# Side-chain replacements in a minibinder against a bacterial acetyltransferase

Target, a bacterial acetyltransferase: MATVLIEKRATVSQGAHLCAGTHDINDPTHPLVTRPISIGQSAWIAAEAFVGPGVTIARSTVVGARAVVFRDTEEFGVYTGNPAKLVKHRDRASAESTDG

Starting design, an 82-residue minibinder: QSERSFDYWTQPAPASSGASLSDNISAIVFLHQRLLPAGVSVSEMKRELRRFAEMNFRPDGEDVDVDVDDDGTLRITIRPAQ

Folding the sequences together gives this model.
């Protein structure tokens, strides 16, 4: 049993694919294996991005359009490419700005 | 130079029983994203998402439970087919 969690203020854009299932090819029967996916609060999964099974997208992460993510991300990280790589961090002050 | 073959191998395979589990889950998530800005209540959102899930997941295949927390968090629980 696996859970897909989309936390508050997260954005999952059109065409993004959250793939919780895979097949274990090391078992001759190739059974379906489901692993959890979590999209942290205020994270942004851009158009046509792919998030693989068992991945935690940390809060305020940005996954760029068509990026392919197979590993957990860092908070406030911006990830692009296939496989997705951290290319920078968001400006934390701007991302968390309040009165001021 | 062989890193590309590992990437190819680790790509998720389609769900085993024909209908894509991942496609259907992604559709539920997309509907949730549409309902949030529409300003519907959490209760209405639960009802719409559960109805959508029921229409797209047959009882004899993979089964999902859909819930929405008071803060709008979407939770999809995947149960094995029986």
């Amino acid at each position: 049993m696996a859970t897909v969690l989309i936390e508050k203020r997260a954005t999952v854009s059109q065409g993004a694919h959250l793939c919780a299932g895979t097949h274990d090819i090391n078992d001759p029967t190739h059974p379906l294996v489901t692993r959890p996916i979590s999209i942290g609060q205020s994270a942004w999964i851009a158009a046509e991005a792919f998030v693989g099974p068992g991945v935690t997208i940390a809060r305020s992460t940005v996954v760029g359009a068509r990026a392919v993510v197979f590993r957990d991300t860092e908070e406030f990280g911006v990830y692009t490419g296939n496989p997705a790589k951290l290319v920078k961090h968001r400006d934390r002050a701007s991302a968390e700005s309040t009165d001021g | 130079q062989s890193e590309r073959s590992f990437d190819y191998w680790t790509q998720p395979a389609p769900a085993s029983s024909g209908a894509s589990l991942s496609d259907n889950i992604s559709a539920i998530v997309f509907l949730h994203q549409r309902l949030l800005p529409a300003g519907v209540s959490v209760s209405e959102m639960k009802r719409e998402l559960r109805r959508f899930a029921e229409m797209n997941f047959r009882p004899d295949g993979e089964d999902v439970d859909v819930d929405v927390d008071d803060d709008g968090t979407l939770r999809i629980t995947i149960r094995p087919a029986q």

In the starting model, the binder's second strand paired with the target's N-terminal strand, with binder L74, I76 and I78 forming backbone hydrogen bonds to target I6, V4 and A2. Alongside it, binder residues 22 to 33 of the second helix covered target V4, I6 and parts of the stretch from A10 to C19. All structures and changes in binding described here were computed, and none was checked by experiment. Each variant was made from, and compared with, the best design so far, called the working design.

## 1. I78K

Binder I78, in the second strand, paired through its backbone with target A2 and was replaced by lysine. The change was predicted to be strongly deleterious, and no reliable complex was obtained. Lysine offers the same backbone groups, so the cause probably lay in the side chain: a flexible, charged residue may support the strand less well than a hydrophobic, β-branched one.

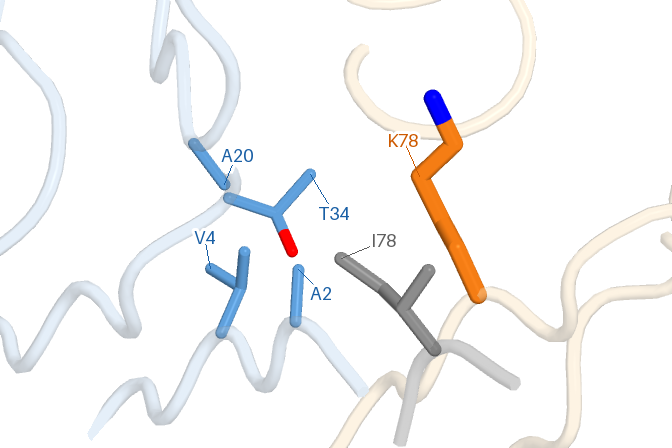
Replacement I78K near target A2, V4, A20 and T34, with the old side chain in gray, the new one in orange and target residues in blue. The close-ups each come from a single predicted structure, whose polar contacts are dashed; the text goes by what most predictions agree on, which may be fewer bonds.

## 2. S26N and G72S

In the binder's second helix, S26 hydrogen-bonded to the backbone of target L18, while G72, in the second strand, only grazed target I6. The calculation favored replacing them with asparagine and serine, and this variant became the working design.

N26 kept the hydrogen bond and also packed against target H17 and L18, whereas S72 remained marginal. The binder shifted, so that its F30 met target V12 and its S22 exchanged contact with target H17 for a hydrogen bond to the L18 backbone. The larger amide may fill this site better while remaining polar, but the two replacements were not tested separately.

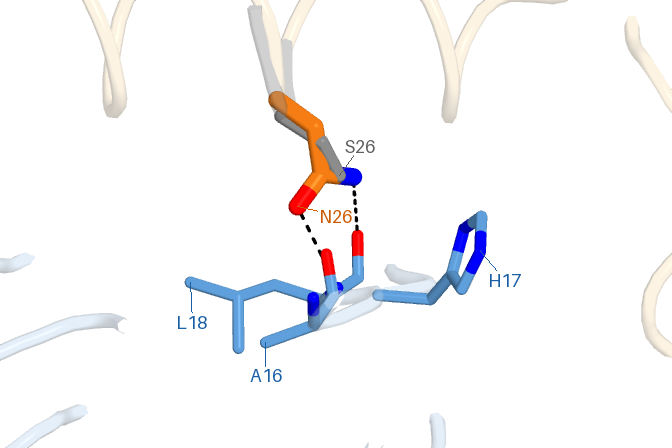
Replacement S26N beside target A16, H17 and L18.

## 3. L74Y and I76W

Both replacements put aromatic rings on the binder's pairing strand, where L74 bonded to and packed against target I6, and I76 bonded to the backbone of target V4. Together they were strongly disfavored by the calculation. The model gave no dependable placement for the binder. The rings may have been too bulky for the space between strand, helix and target, though either could have been responsible.

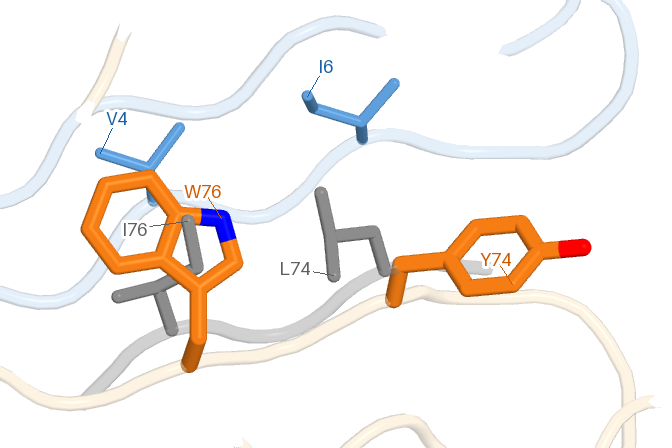
Replacements L74Y and I76W with target V4 and I6.

## 4. L74F and I78V

Binder L74, the partner of target I6, was enlarged to phenylalanine, and I78, the partner of target A2, was shortened to valine. A strongly deleterious effect was predicted, with no trustworthy binding arrangement. Since both new residues were hydrophobic, hydrophobicity alone seemed insufficient here. Shape probably mattered too, although crowding at 74 could not be distinguished from lost packing at 78.

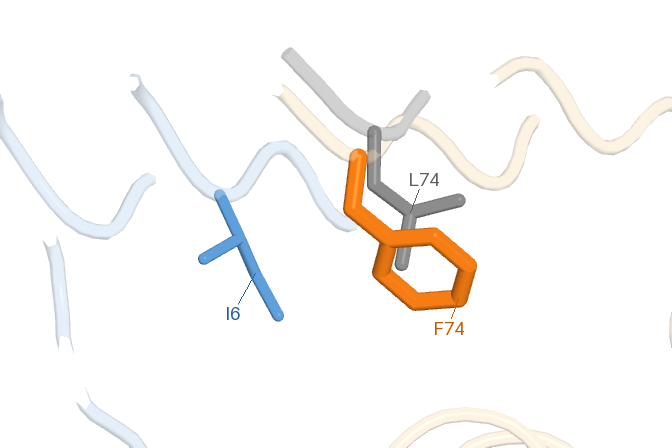
Replacement L74F next to target I6.

## 5. L74K

Lysine alone was substituted for binder L74, which lay against target I6 and paired with its backbone. The calculation strongly disfavored it and could not place the binder with confidence. A charge is a poor partner for isoleucine and is costly to bury. Together with the aromatic variants, this suggested that the position needs a nonpolar side chain of about leucine's size and shape.

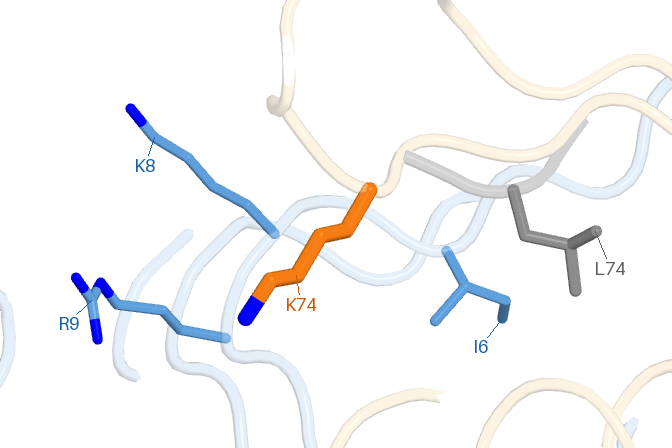
Replacement L74K, overlaid on the earlier design's pose, with target I6, K8 and R9.

## 6. P12A and L21E

Binder P12 lay in a loop without persistent target contact, and L21, in the second helix, lightly brushed target L32 and T34. Their replacement by alanine and glutamate was predicted to be strongly deleterious. Neither new residue held a contact with the target. So small a change at the interface did not explain the result; a charge at a nonpolar site or a looser loop might have contributed.

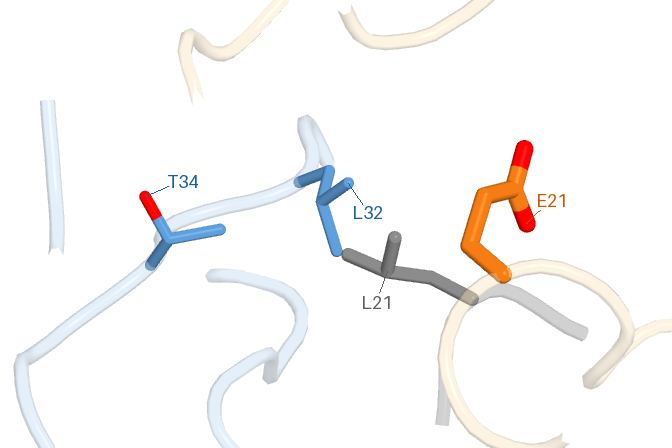
Replacement L21E with target L32 and T34.

## 7. A13V and Q33V

Valine replaced both binder A13, a loop residue with no lasting target contact, and Q33 of the second helix. Q33 had hydrogen-bonded to the backbone of target A10 and V12 and packed against T11 and V12. The pair was heavily disfavored by the calculation, and no credible complex emerged. Valine's side chain cannot form such bonds, which offers a plausible cause, although A13V may also have played a part.

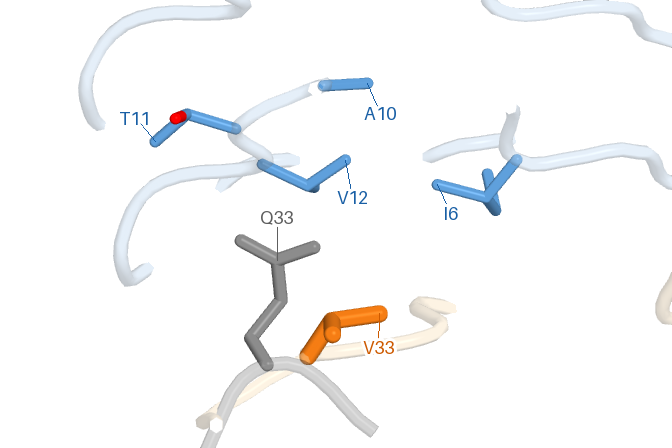
Replacement Q33V, overlaid on the earlier design's pose, with target I6, A10, T11 and V12.

## 8. D7E and L74K

Binder D7, in the first helix and without regular target contact, was lengthened to glutamate, while L74 again gave up its place against target I6 to lysine. The prediction was strongly deleterious, and the binder's position was unresolved. L74K had done as much alone, so the variant showed only that D7E did not rescue it.

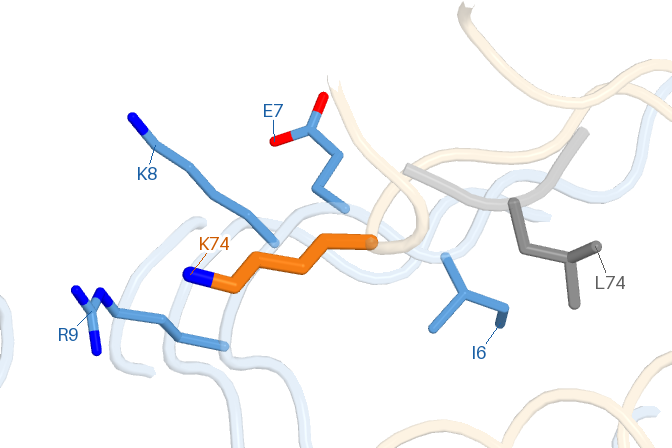
Replacement L74K, overlaid on the earlier design's pose, with target I6, E7, K8 and R9.

## 9. S22N

Binder S22, early in the second helix, hydrogen-bonded to the backbone of target L18 and packed against C19. Replacing it with asparagine was predicted to be beneficial, and the variant became the working design, retaining S26N and G72S.

N22 bonded instead to the backbone of target A20 and G21 and packed against C19 and G21. The binder also shifted, bringing its S5 against target F70 and giving its T73 a hydrogen bond to the backbone of target K8. As this was a single replacement, the predicted gain belonged to S22N. The amide, which both donates and accepts hydrogen bonds, probably reached backbone groups that were too distant for serine.

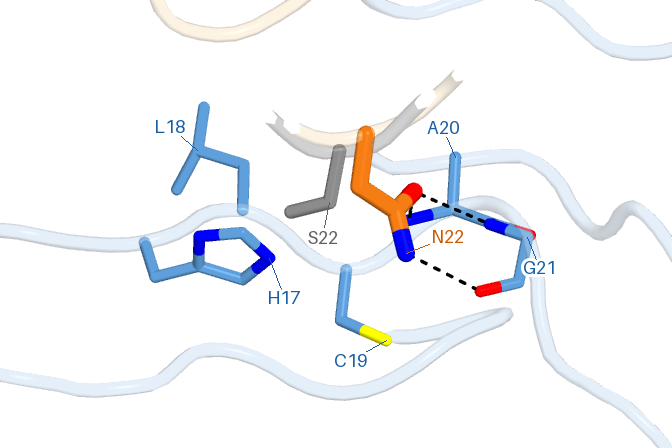
Replacement S22N beside target H17, L18, C19, A20 and G21.

## 10. Y8P

In the working design, Y8 of the binder's first helix packed against target C19. Its replacement by proline was predicted to be neutral and was not retained. P8 made no persistent contact, and binder S5 lost its contact with target F70. These interactions therefore seemed to contribute little, even a residue that tends to disrupt helices being tolerated.

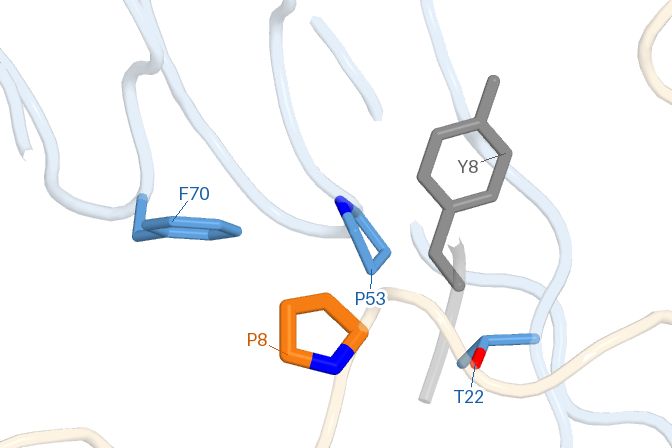
Replacement Y8P, with the old binder overlaid on the new pose, near target T22, P53 and F70.

## 11. P12A and S17P

Binder P12 and S17, both loop residues without lasting target contact, became alanine and proline. The calculation neither favored nor disfavored the pair, and the working design was kept. Both positions stayed free of the target, while the contacts of binder S5 with target F70 and binder E62 with target L32 disappeared. The tolerance of P12A here cast suspicion on L21E in variant 6, although the backgrounds differed and L21E was never tested alone.

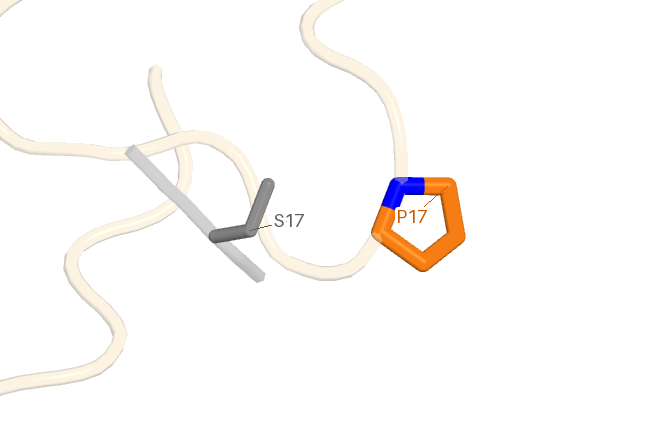
Replacement S17P, with the old binder overlaid on the new pose and no target residue close enough to be drawn.

## 12. Y8P and T77D

Proline again replaced binder Y8, which touched target C19, and aspartate replaced T77, a second-strand residue resting against target M1. The combined effect was predicted to be neutral, so neither was carried forward. D77 hydrogen-bonded to target T3, P8 made no stable contact, and binder S5 left target F70. Because Y8P was neutral alone, position 77 appeared to accept a charge, probably because it lay on the opposite strand face from residues 74, 76 and 78.

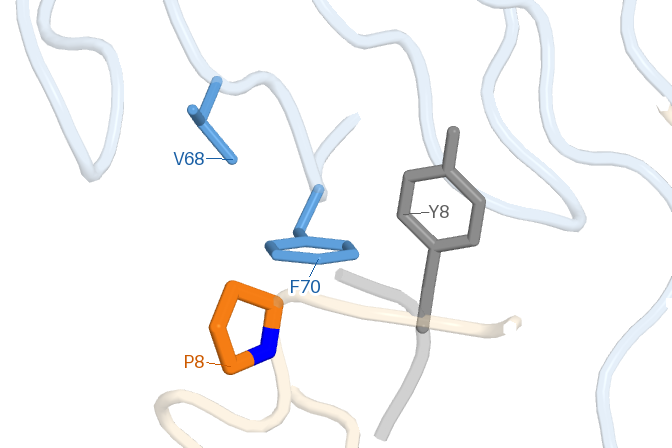
Replacement Y8P, with the old binder overlaid on the new pose, near target V68 and F70.

## 13. Q33W

Tryptophan replaced binder Q33, removing the amide that bonded to the backbone of target A10 and V12. This was strongly disfavored by the calculation. W33 only skimmed target T11 and V12, and the binder shifted, losing the contacts of its S5, E62 and T73 with target F70, L32 and the K8 backbone, respectively. The rigid ring apparently could not reproduce glutamine's hydrogen bonds, and its larger surface did not compensate.

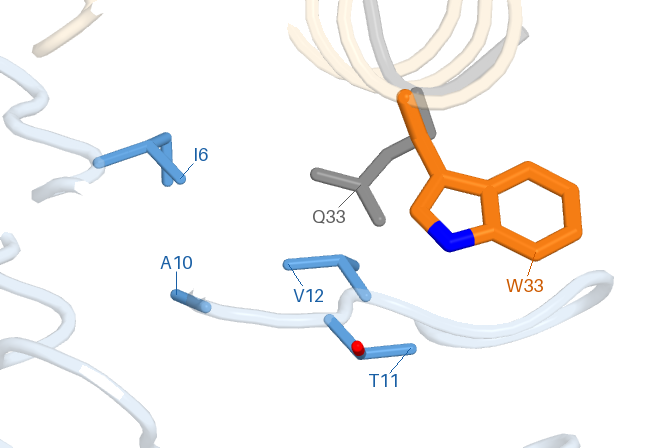
Replacement Q33W with target I6, A10, T11 and V12.

## 14. Y8K and Q11E

Binder Y8, which lay against target C19, became lysine, and Q11, a loop residue with no sustained target contact, became glutamate. A neutral effect was predicted, leaving the working design unchanged. Neither charged residue engaged the target steadily, and binder S5 again parted from target F70. As with proline, the result suggested that the tyrosine was dispensable.

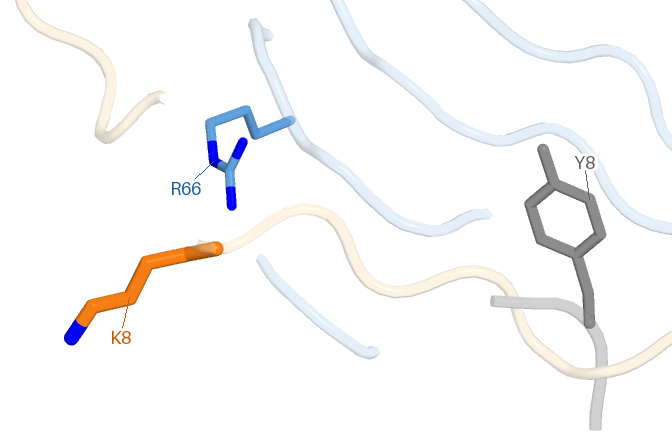
Replacement Y8K, with the old binder overlaid on the new pose, near target R66.

## 15. N26I and P80M

Binder N26 packed against target H17 and L18 and bonded to the L18 backbone, whereas P80, in the terminal loop, scarcely reached target M1. Isoleucine and methionine at these positions were predicted to be strongly deleterious, and the complex could not be modelled reliably. Serine and asparagine had both supplied a side-chain hydrogen bond that isoleucine cannot make. Its loss was a likely cause, but an effect of P80M could not be excluded.

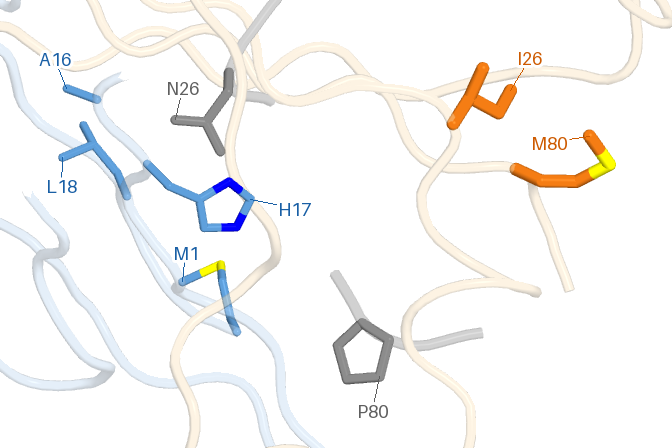
Replacements N26I and P80M, overlaid on the earlier design's pose, with target M1, A16, H17 and L18.

## 16. Q33F

Phenylalanine was introduced in place of binder Q33, the helix residue that engaged the target loop from A10 to V12. The calculation strongly disfavored it and yielded no convincing complex. Variants carrying valine, tryptophan and phenylalanine, residues of very different size, had now all fared poorly. The simplest inference was that this stretch of target backbone needs a flexible polar partner.

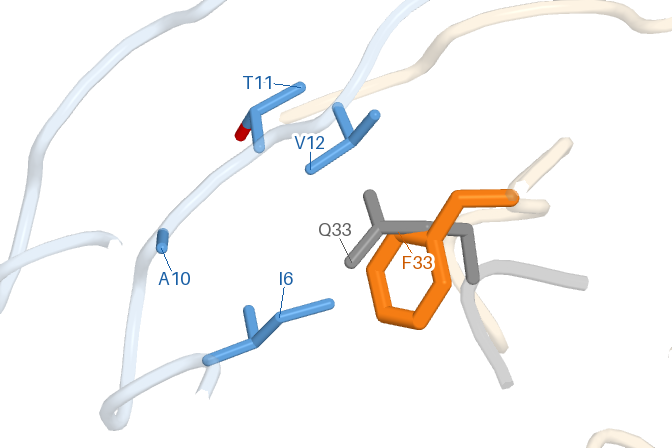
Replacement Q33F with target I6, A10, T11 and V12.

## 17. N22Y

Binder N22, which bonded to the backbone of target A20 and G21 and packed against C19 and G21, was replaced by tyrosine. The replacement was predicted to be strongly deleterious. Y22 packed against target A20, G21 and L32 but made no hydrogen bond. Binder I25 also lost its contact with target V4, as did binder S5 with target F70 and binder E62 with target L32. The ring probably held the helix away from the target, while giving up the backbone bonding that serine and asparagine both provided.

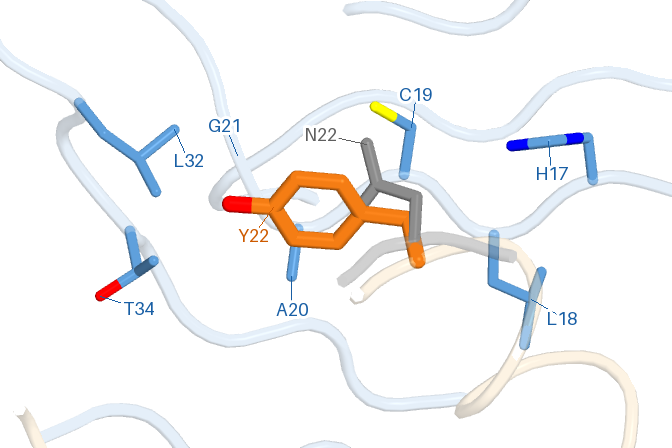
Replacement N22Y with target C19, A20, G21, L32 and neighboring residues.

## 18. F6Y and D7H

In the binder's first helix, F6 grazed target I25, and D7 grazed target H23 and I25. Tyrosine and histidine at these positions were predicted to be neutral and were not adopted. Neither kept a steady contact, and the contact between binder S5 and target F70 lapsed once more, consistent with a minor role for this helix in predicted binding.

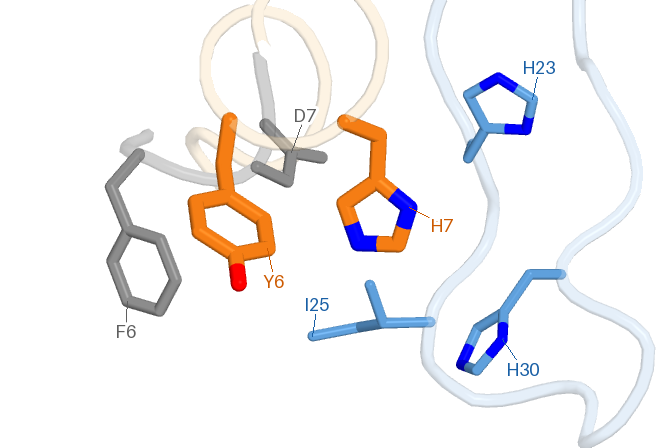
Replacements F6Y and D7H, with the old binder overlaid on the new pose, near target H23, I25 and H30.

## The final design and the requirements of the target

The best design overall was variant 9, which carried S22N, S26N and G72S. The calculation strongly favored it over the starting design, and its interface was modelled with confidence.

Final design: QSERSFDYWTQPAPASSGASLNDNINAIVFLHQRLLPAGVSVSEMKRELRRFAEMNFRPDGEDVDVDVDDDSTLRITIRPAQ

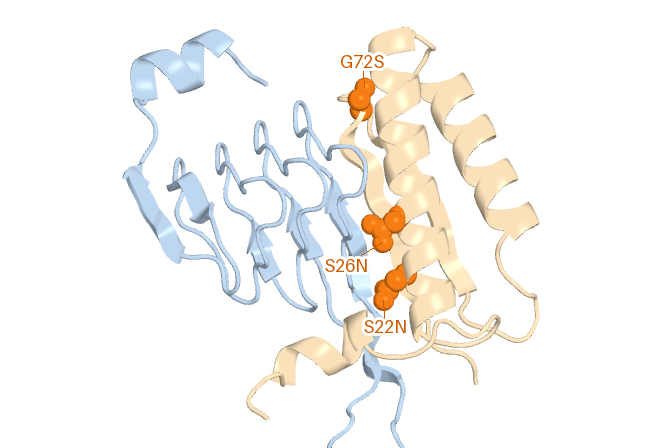
The whole final complex, with the target in pale blue, the binder in pale orange and the side chains that differ from the start as orange spheres.

The predictions favored a binder that pairs a strand with target A2, V4 and I6, using aliphatic residues: leucine at binder position 74 and isoleucine at 76 and 78. Lysine at 74 or 78 was strongly disfavored, as were the combinations that placed aromatic rings on this strand. On the helix, binder I25 and V29 covered target V4, I6, V12 and L18, but were not varied. The first helix, the loop following it and position 77 appeared more permissive, though no variant confined to them brought a predicted gain.

Along the helix, the predictions favored amides that hydrogen-bond to the target's backbone: asparagine at 22 for target A20 and G21, asparagine at 26 for target L18, and glutamine at 33 for target A10 and V12. They argued against aromatic or purely hydrophobic side chains at these three positions, most directly at 22 and 33, where replacements were tested singly.